# Mutational analysis of a minibinder against a DUF3768 protein

The target was a DUF3768 domain-containing protein from Novosphingobium sp. 32-60-15, and the sequence used may represent one domain of it.

Target sequence: MTDPISRIAKLNDRVRLGLDSNARIVITATCLATLAGDDRIVSETLAQSKVLGAIRRYVFTSEDGPERARGEFAVGETTVRFRIDYYDPSLEWGSEDPADAAATTRVMTIMLPSDD

The starting design was an 82-residue minibinder: SLPEMAFRAILRLLRRLRLEELPRRGGAQVFRDRRGDIYFNSRNDIEIDTADGDVYLVPFYLLKSPRQIRRLVRALEVFIER

The predicted pose of the binder on its target:
């Protein structure tokens, strides 16, 4: 019998690594503006790419929990948090089974701690 | 497909900028930039590993239009030329 938490963690890793094309990636407006430093498209594009790179390389701590569903790290002096939430495929309700990829759409939100 | 369009547009940029192409690493095409190596992970993403340890990542499935591809190409050009 496969451990559901281990399956959830593997599915969350696929999102973190940029390998789940069905995932939704959301960065809050305040987080993006803070990281970009201005509102130019180039600055925002580079800021988003840098935070996704940092998330790909994120090293989980025991405080993050066994599902590997959240993390927190610094970009310069800014603290950035990411969290993966589990929804049904229509994004209306929570997933009935986060260990079942076919029943779940993952949404990774990238934010400042104050946005949480 | 948009991922293939992104891949080709970025290759055209890197060749126009005359970056040195290195032997493939793990199936990725690799180009040398003065700040670090640029990895094309096949048709899935581009990753830039800078010498100071920063990582930049663009999964190609996040590009939803040709306009977003052009924005990515311009951002990459600015990054390389800085």
């Amino acid at each position: 019998m496969t451990d559901p938490i281990s399956r959830i963690a593997k599915l969350n890793d696929r999102v973190r690594l940029g390998l789940d094309s069905n995932a939704r990636i959301v960065i809050t407006a305040t987080c993006l503006a803070t990281l970009a430093g201005d509102d130019r498209i180039v600055s925002e594009t580079l800021a988003q790419s840098k935070v996704l790179g940092a998330i790909r390389r994120y090293v989980f701590t025991s405080e993050d929990g066994p599902e590997r569903a959240r993390g927190e790290f610094a970009v310069g002096e800014t603290t950035v948090r990411f969290r993966i939430d589990y929804y049904d495929p229509s994004l209306e309700w929570g997933s009935e089974d986060p260990a079942d990829a076919a029943a779940t759409t993952r949404v990774m939100t990238i934010m400042l701690p104050s946005d949480d | 497909s948009l991922p293939e369009m992104a891949f080709r547009a970025i290759l055209r940029l890197l060749r126009r900028l005359r970056l040195e192409e290195l032997p493939r690493r793990g199936g990725a095409q690799v180009f040398r930039d003065r700040r670090g190596d640029i990895y094309f992970n096949s048709r899935n993403d581009i990753e830039i590993d800078t010498a100071d340890g920063d990582v930049y990542l663009v999964p190609f499935y996040l590009l939803k239009s040709p306009r977003q591809i052009r924005r990515l190409v311009r951002a990459l050009e600015v990054f390389i030329e800085r």

The site on the target comprised a helical stretch from Ile41 to Arg57, a loop around Gly18 and the strand residue Ile25. The binder met it with its third and fourth strands, the following loop and its second helix. All structures and binding effects reported here were predicted by computation, not measured. Each trial mutated the best binder so far, termed the baseline, and was compared with it.

## Trial 1: Leu62Lys/Leu72Tyr

Variant Leu62Lys/Leu72Tyr was predicted to be a severely compromised binder. No reliable complex was obtained. Binder loop residue Leu62 had packed against target Ile25, while Leu72 in the second helix had grazed target Thr45. Both replacements added polarity, but their effects could not be separated.

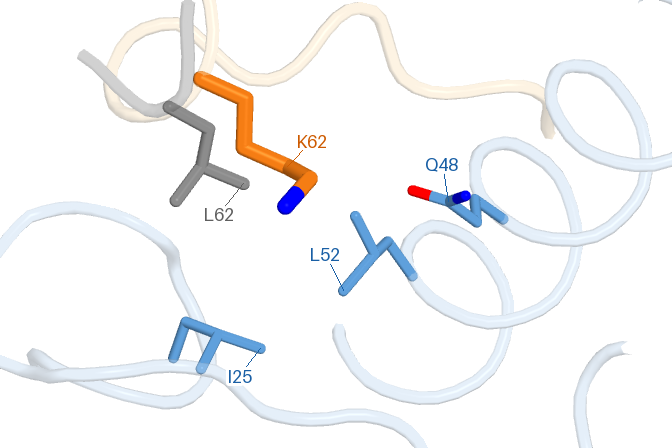
Leu62Lys near target Ile25, Gln48 and Leu52, with the old side chain in gray, the new one in orange and target residues in blue. These views use one predicted model apiece and draw its polar contacts as dashes; the description keeps to bonds found in a majority of the models.

## Trial 2: Asp49Ala/Tyr61Glu

The predicted effect of Asp49Ala/Tyr61Glu on binding was negative. Alanine removed the third strand's salt bridge from position 49 to target Arg57. Binder Tyr61 had lain against target Gly18, Asp20 and Ser21, hydrogen bonding to the Asp20 backbone; glutamate engaged only Ser21. Lost charge pairing, lost aromatic surface or both may have been responsible.

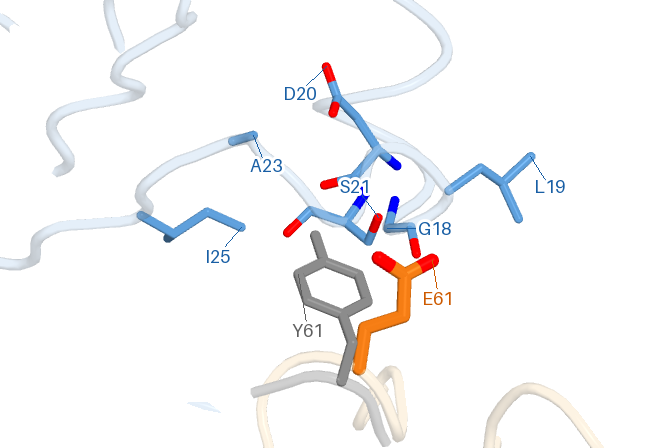
Tyr61Glu beside target Gly18, Asp20 and Ser21.

## Trial 3: Leu62Ala/Arg71Pro/Ala75Arg

With Leu62Ala/Arg71Pro/Ala75Arg, the binder was expected to grip the target far more loosely. Its placement became uncertain. Binder Ala75 had nestled against target Val42, Thr45 and Leu46, a largely nonpolar patch that seemed ill suited to arginine. Proline could also have distorted the helix where binder Arg71 met target Ile41, and Ala62 offered less surface to target Ile25.

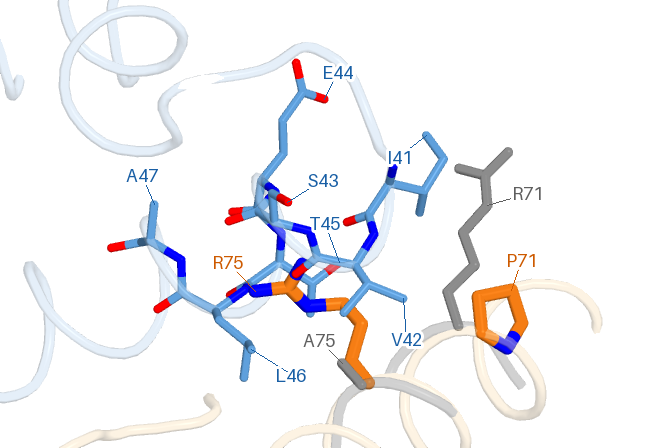
Ala75Arg and Arg71Pro, overlaid on the earlier pose, near target Ile41, Val42, Thr45 and Leu46.

## Trial 4: Tyr56Asp/Leu57Met/Leu72Phe

Predicted binding of the Tyr56Asp/Leu57Met/Leu72Phe variant was greatly impaired, and no dependable pose emerged. In the fourth strand, binder Tyr56 had rested on target Ser49 and Lys50. Binder Leu57 had packed against target Leu52 and Arg56 and made a backbone hydrogen bond with Ser49. Disturbing this central segment was a plausible cause, although the peripheral Leu72Phe was not tested alone.

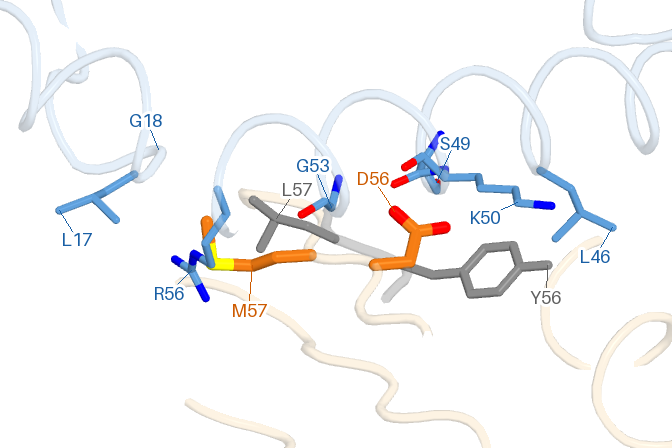
Tyr56Asp and Leu57Met, overlaid on the earlier pose, near target Ser49, Lys50 and Arg56.

## Trial 5: Glu47Asp/Asp54Gly/Arg82Gln

Glu47Asp/Asp54Gly/Arg82Gln caused computed affinity to fall sharply, leaving the complex unresolved. Binder Glu47 had formed salt bridges with target Arg56 and Arg57, and binder Asp54 with target Lys50. Shortening one acid and removing the other probably weakened the pairing with this basic surface. The binder's terminal Arg82 had only brushed target Leu46.

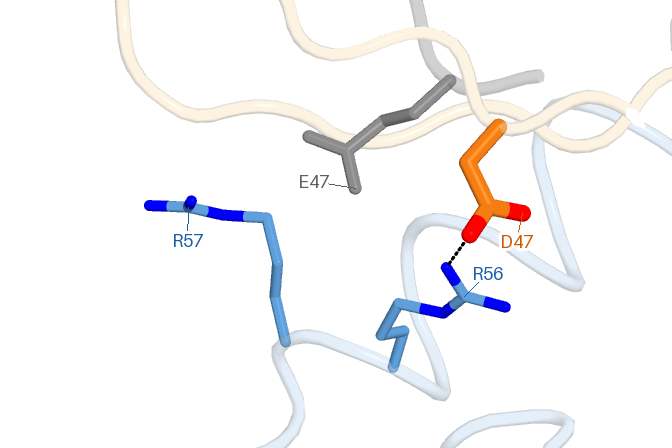
Glu47Asp beside target Arg56 and Arg57.

## Trial 6: Asp45Leu/Leu62Val

Variant Asp45Leu/Leu62Val behaved in the model as an improved binder and became the baseline. Leucine in the third strand exchanged a salt bridge with target Arg56 for light contact with target Leu17, Gly18, Leu19 and Arg56. Binder Val62 only skimmed target Ile25, against which binder Tyr61 now packed. Binder Glu47 gained packing on target Arg56, but both it and Asp49 lost their salt bridges to target Arg57. These mixed changes did not clearly explain the gain.

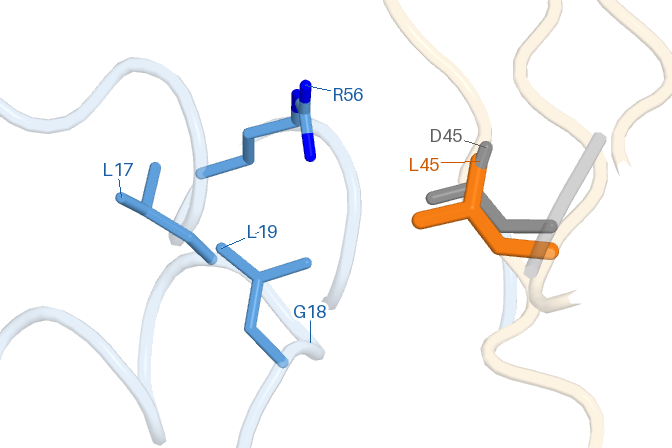
Asp45Leu near target Leu17, Gly18, Leu19 and Arg56.

## Trial 7: Pro59His/Tyr61Phe/Arg74Gln

The computed effect of Pro59His/Tyr61Phe/Arg74Gln was strongly negative. No credible binding mode remained. Binder Pro59 had sat against target Gly18, where histidine may have been too bulky, and Phe61 lacked the hydroxyl available for bonding to the target Asp20 backbone. Binder Arg74 had made only marginal contact with target Val42.

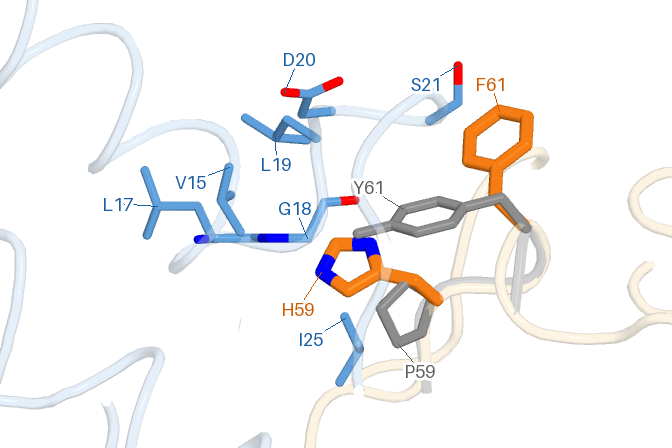
Tyr61Phe and Pro59His, overlaid on the earlier pose, near target Gly18, Asp20 and Ser21.

## Trial 8: Val62Leu/Ala75Ile

Once Val62Leu/Ala75Ile was introduced, the binder was predicted to hold the target more tightly, and both mutations were carried forward. Binder Ile75 covered the same target residues as alanine, Val42, Thr45 and Leu46, while the restored Leu62 lightly touched target Ile25, Gln48 and Leu52. Salt bridges from binder Glu47 and Asp49 to target Arg57 returned, and binder Asp54 packed against target Lys50. These gains may have outweighed the lost packing of binder Tyr61 on target Ile25 and binder Val78 on target Val42.

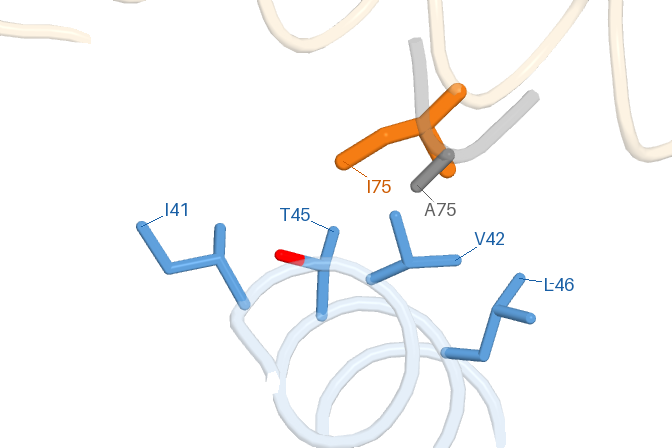
Ala75Ile near target Val42, Thr45 and Leu46.

## Trial 9: Tyr56Asn/Leu57Met/Tyr61Gln

In predicted binding, the Tyr56Asn/Leu57Met/Tyr61Gln variant was severely impaired. It could not be docked with confidence. Smaller amides replaced the rings that had covered target Leu46, Ser49 and Lys50 (binder Tyr56) and target Asp20 and Ser21 (binder Tyr61), presumably reducing packing. As in trial 4, any cost of Leu57Met was confounded with the loss of Tyr56.

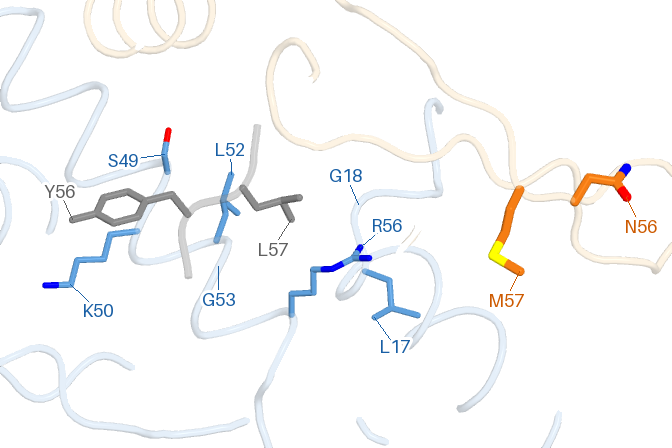
Leu57Met and Tyr56Asn, overlaid on the earlier pose, near target Ser49, Lys50, Leu52 and Arg56.

## Trial 10: Asn41Ala/Leu45Glu/Ile75Ala

Asn41Ala/Leu45Glu/Ile75Ala raised the predicted affinity and gave a new baseline. Binder Glu45 replaced leucine's glancing contacts with a salt bridge to target Arg56. Binder Ala75 retained the contacts of isoleucine, and Val78 packed against target Val42 again. Binder position 41, in the second strand, had no persistent target contact in either form. The salt bridge was a plausible contributor, but no mutation was isolated.

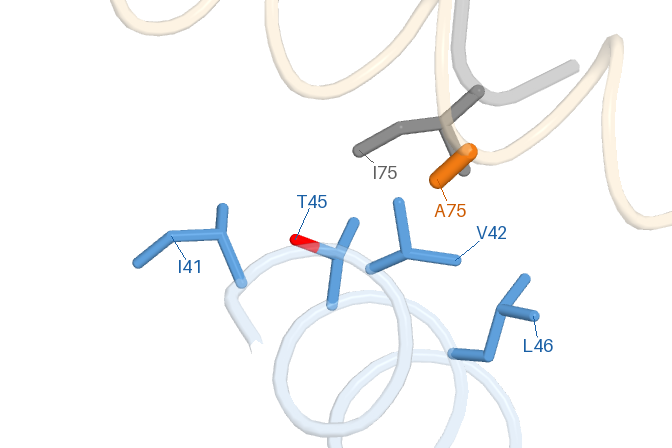
Ile75Ala near target Val42, Thr45 and Leu46.

## Trial 11: Ala41Asn/Glu81Arg

Variant Ala41Asn/Glu81Arg was modelled as a much poorer binder. Neither position contacted the target steadily before or after, and only the packing of binder Pro59 on target Gly18 was lost. The contacts did not account for so large a decline; an effect on the binder's fold or overall charge was possible.

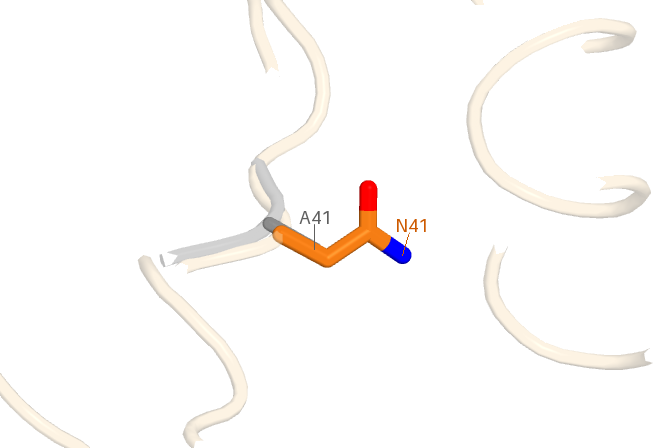
Ala41Asn, with no target residue close enough to be drawn.

## Trial 12: Glu45Gln/Ala75Glu

Glu45Gln/Ala75Glu had a strongly negative effect on predicted binding, with no trustworthy pose. Glutamine removed the charge paired with target Arg56, while Glu75 introduced a charge where alanine had faced target Val42 and Leu46. The latter seemed the likelier problem, since earlier baselines had tolerated an uncharged residue at binder position 45.

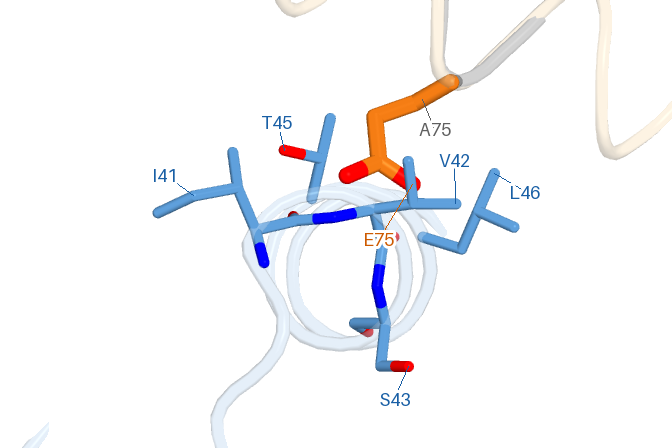
Ala75Glu, overlaid on the earlier pose, near target Val42, Thr45 and Leu46.

## Trial 13: Glu45Phe/Asp49Thr

After Glu45Phe/Asp49Thr, the binder was expected to grip the target more loosely. Salt bridges to target Arg56 and Arg57 gave way to faint contacts from binder Phe45 and Thr49, respectively. The complex persisted, suggesting that these acids contributed jointly to binding without being indispensable.

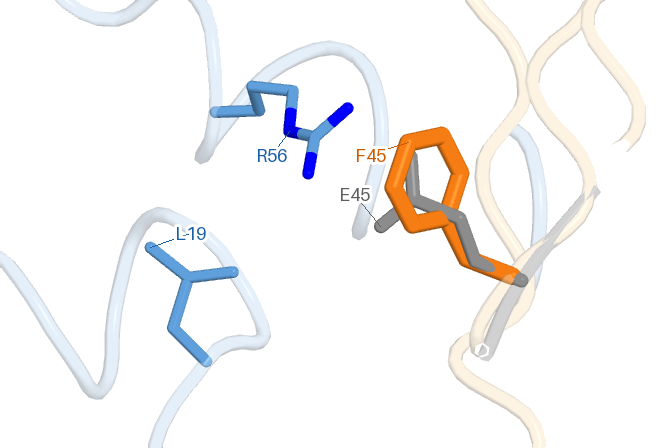
Glu45Phe near target Leu19 and Arg56.

## Trial 14: Val55Leu/Arg71Lys

Computed binding of the Val55Leu/Arg71Lys variant was essentially unchanged, so the baseline was retained. In the fourth strand, Leu55 kept valine's packing on target Gly53 and Arg57 and also reached target Arg56. Binder Lys71 lay against target Ile41 as arginine had. The backbone of binder Gly53 gained a hydrogen bond to target Arg57, but the added contacts brought no net benefit.

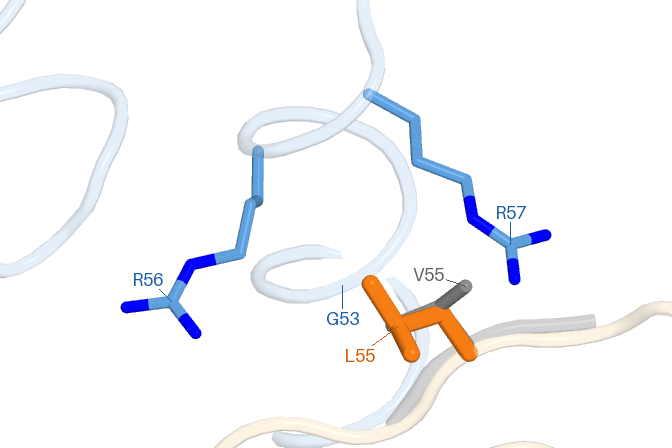
Val55Leu near target Gly53, Arg56 and Arg57.

## Trial 15: Tyr61Trp/Leu72Phe

Predicted affinity held steady with Tyr61Trp/Leu72Phe, which was not adopted. Binder Trp61 still packed on target Asp20 and Ser21, extended to Ala23 and Ile25, and hydrogen bonded to the backbone of Gly18 instead of Asp20. An aromatic hydrogen-bond donor thus appeared to suit this target loop. Binder Phe72 only grazed target Thr45 and Ser49, and its tolerance here pointed to the strand mutations as the problem in trial 4.

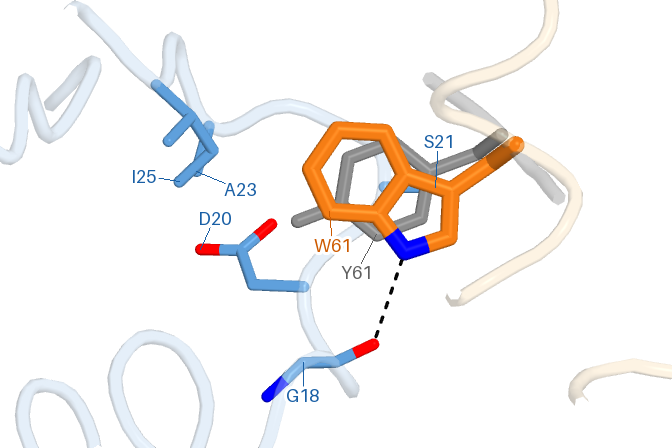
Tyr61Trp near target Gly18, Asp20, Ser21, Ala23 and Ile25.

## Trial 16: Leu62Arg/Arg74Val

Variant Leu62Arg/Arg74Val was predicted to bind about as well as the baseline and was not retained. Binder Arg62 preserved the packing on target Ile25 and added hydrogen bonds to its backbone and to target Gln48, so positive charge could be accommodated there. Binder Val74, like arginine, scarcely met target Val42, while binder Pro59 lost its packing on target Gly18.

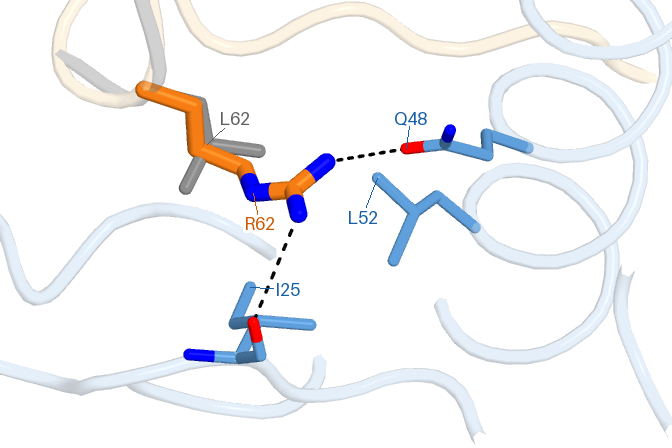
Leu62Arg near target Ile25, Gln48 and Leu52.

## Trial 17: Tyr56Leu/Ala75His

The modelled effect of Tyr56Leu/Ala75His on binding was markedly negative. The binder had no well-defined position. Leucine removed the ring resting on target Ser49 and Lys50, and histidine put a polar ring where alanine had met target Val42, Thr45 and Leu46. Either could have sufficed, as both positions had figured in earlier large losses.

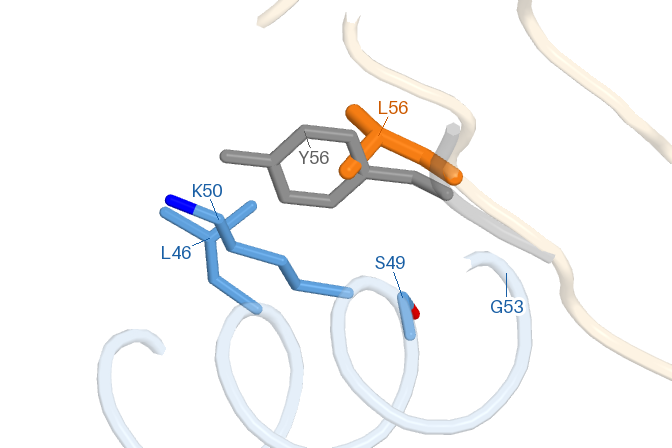
Tyr56Leu near target Leu46, Ser49 and Lys50.

## Trial 18: Leu14Phe/Gln29Tyr

With Leu14Phe/Gln29Tyr, the binder's predicted grip was about as tight as before, and the baseline stood. These positions, in the binder's first helix and first strand, made no lasting target contact with either the old or the new side chains, consistent with the neutral result.

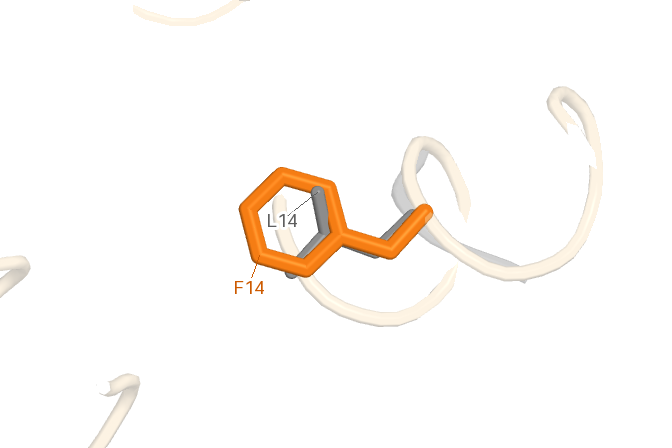
Leu14Phe, with no target residue close enough to be drawn.

## Trial 19: Leu62Lys/Ala75Arg

Predicted binding of the Leu62Lys/Ala75Arg variant was heavily impaired, and no reliable complex formed. Charged side chains replaced binder Leu62, at target Ile25, and binder Ala75, at target Val42, Thr45 and Leu46. The tolerance of Arg62 cast suspicion on Arg75, although Lys62 had also accompanied the loss in trial 1.

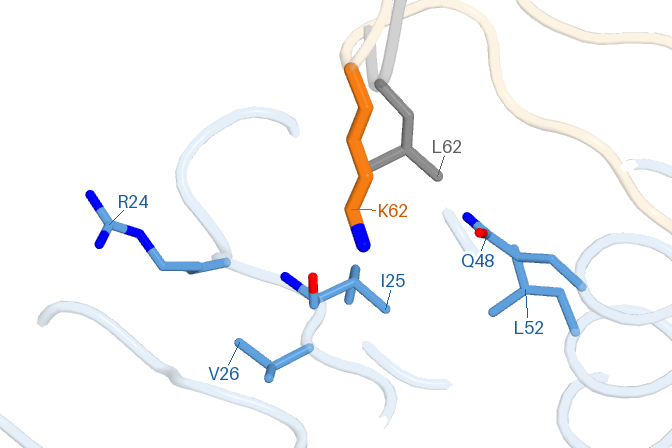
Leu62Lys, overlaid on the earlier pose, near target Ile25, Gln48 and Leu52.

## Final design and requirements of the target

The best design was that of trial 10: SLPEMAFRAILRLLRRLRLEELPRRGGAQVFRDRRGDIYFASRNEIEIDTADGDVYLVPFYLLKSPRQIRRLVRALEVFIER

It differed from the start only by Asn41Ala/Asp45Glu, yet was predicted to bind far better, with a confidently modelled interface. Its contacts closely resembled the starting ones and did not fully explain the gain.

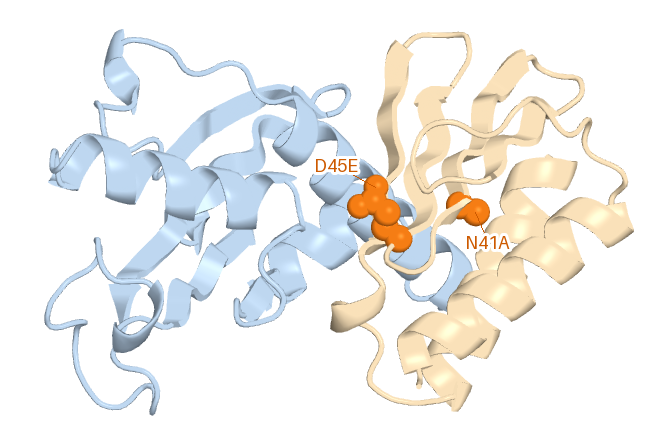
The final complex, with the target in pale blue, the binder in pale orange and side chains differing from the start as orange spheres.

Because mutations were always combined, preferences at single positions remained inferences. The predictions favored acidic binder residues opposite the target's basic surface: Glu45, Glu47 and Asp49 facing target Arg56 and Arg57, and Asp54 facing target Lys50. They also favored a fourth strand with valine or leucine at 55, Tyr56 over target Ser49 and Lys50, Leu57 against target Leu52 and Arg56, and Pro59 against target Gly18.

In the binder's loop, the predictions favored tyrosine or tryptophan at 61, able both to pack and to hydrogen bond, and leucine at 62, where valine and arginine were also tolerated. In the second helix, they favored alanine or isoleucine at 75, with Val78 and Phe79 completing the nonpolar contact with target Val42 and Leu46, and arginine or lysine at 71 against target Ile41.

The changes to avoid, as judged by the predictions, were charged or polar residues at binder position 75, replacement of Tyr56 or Leu57, lysine at 62 and removal of several acids together. Away from the interface, the predictions favored keeping binder Ala41 and Glu81, since changing them together was costly.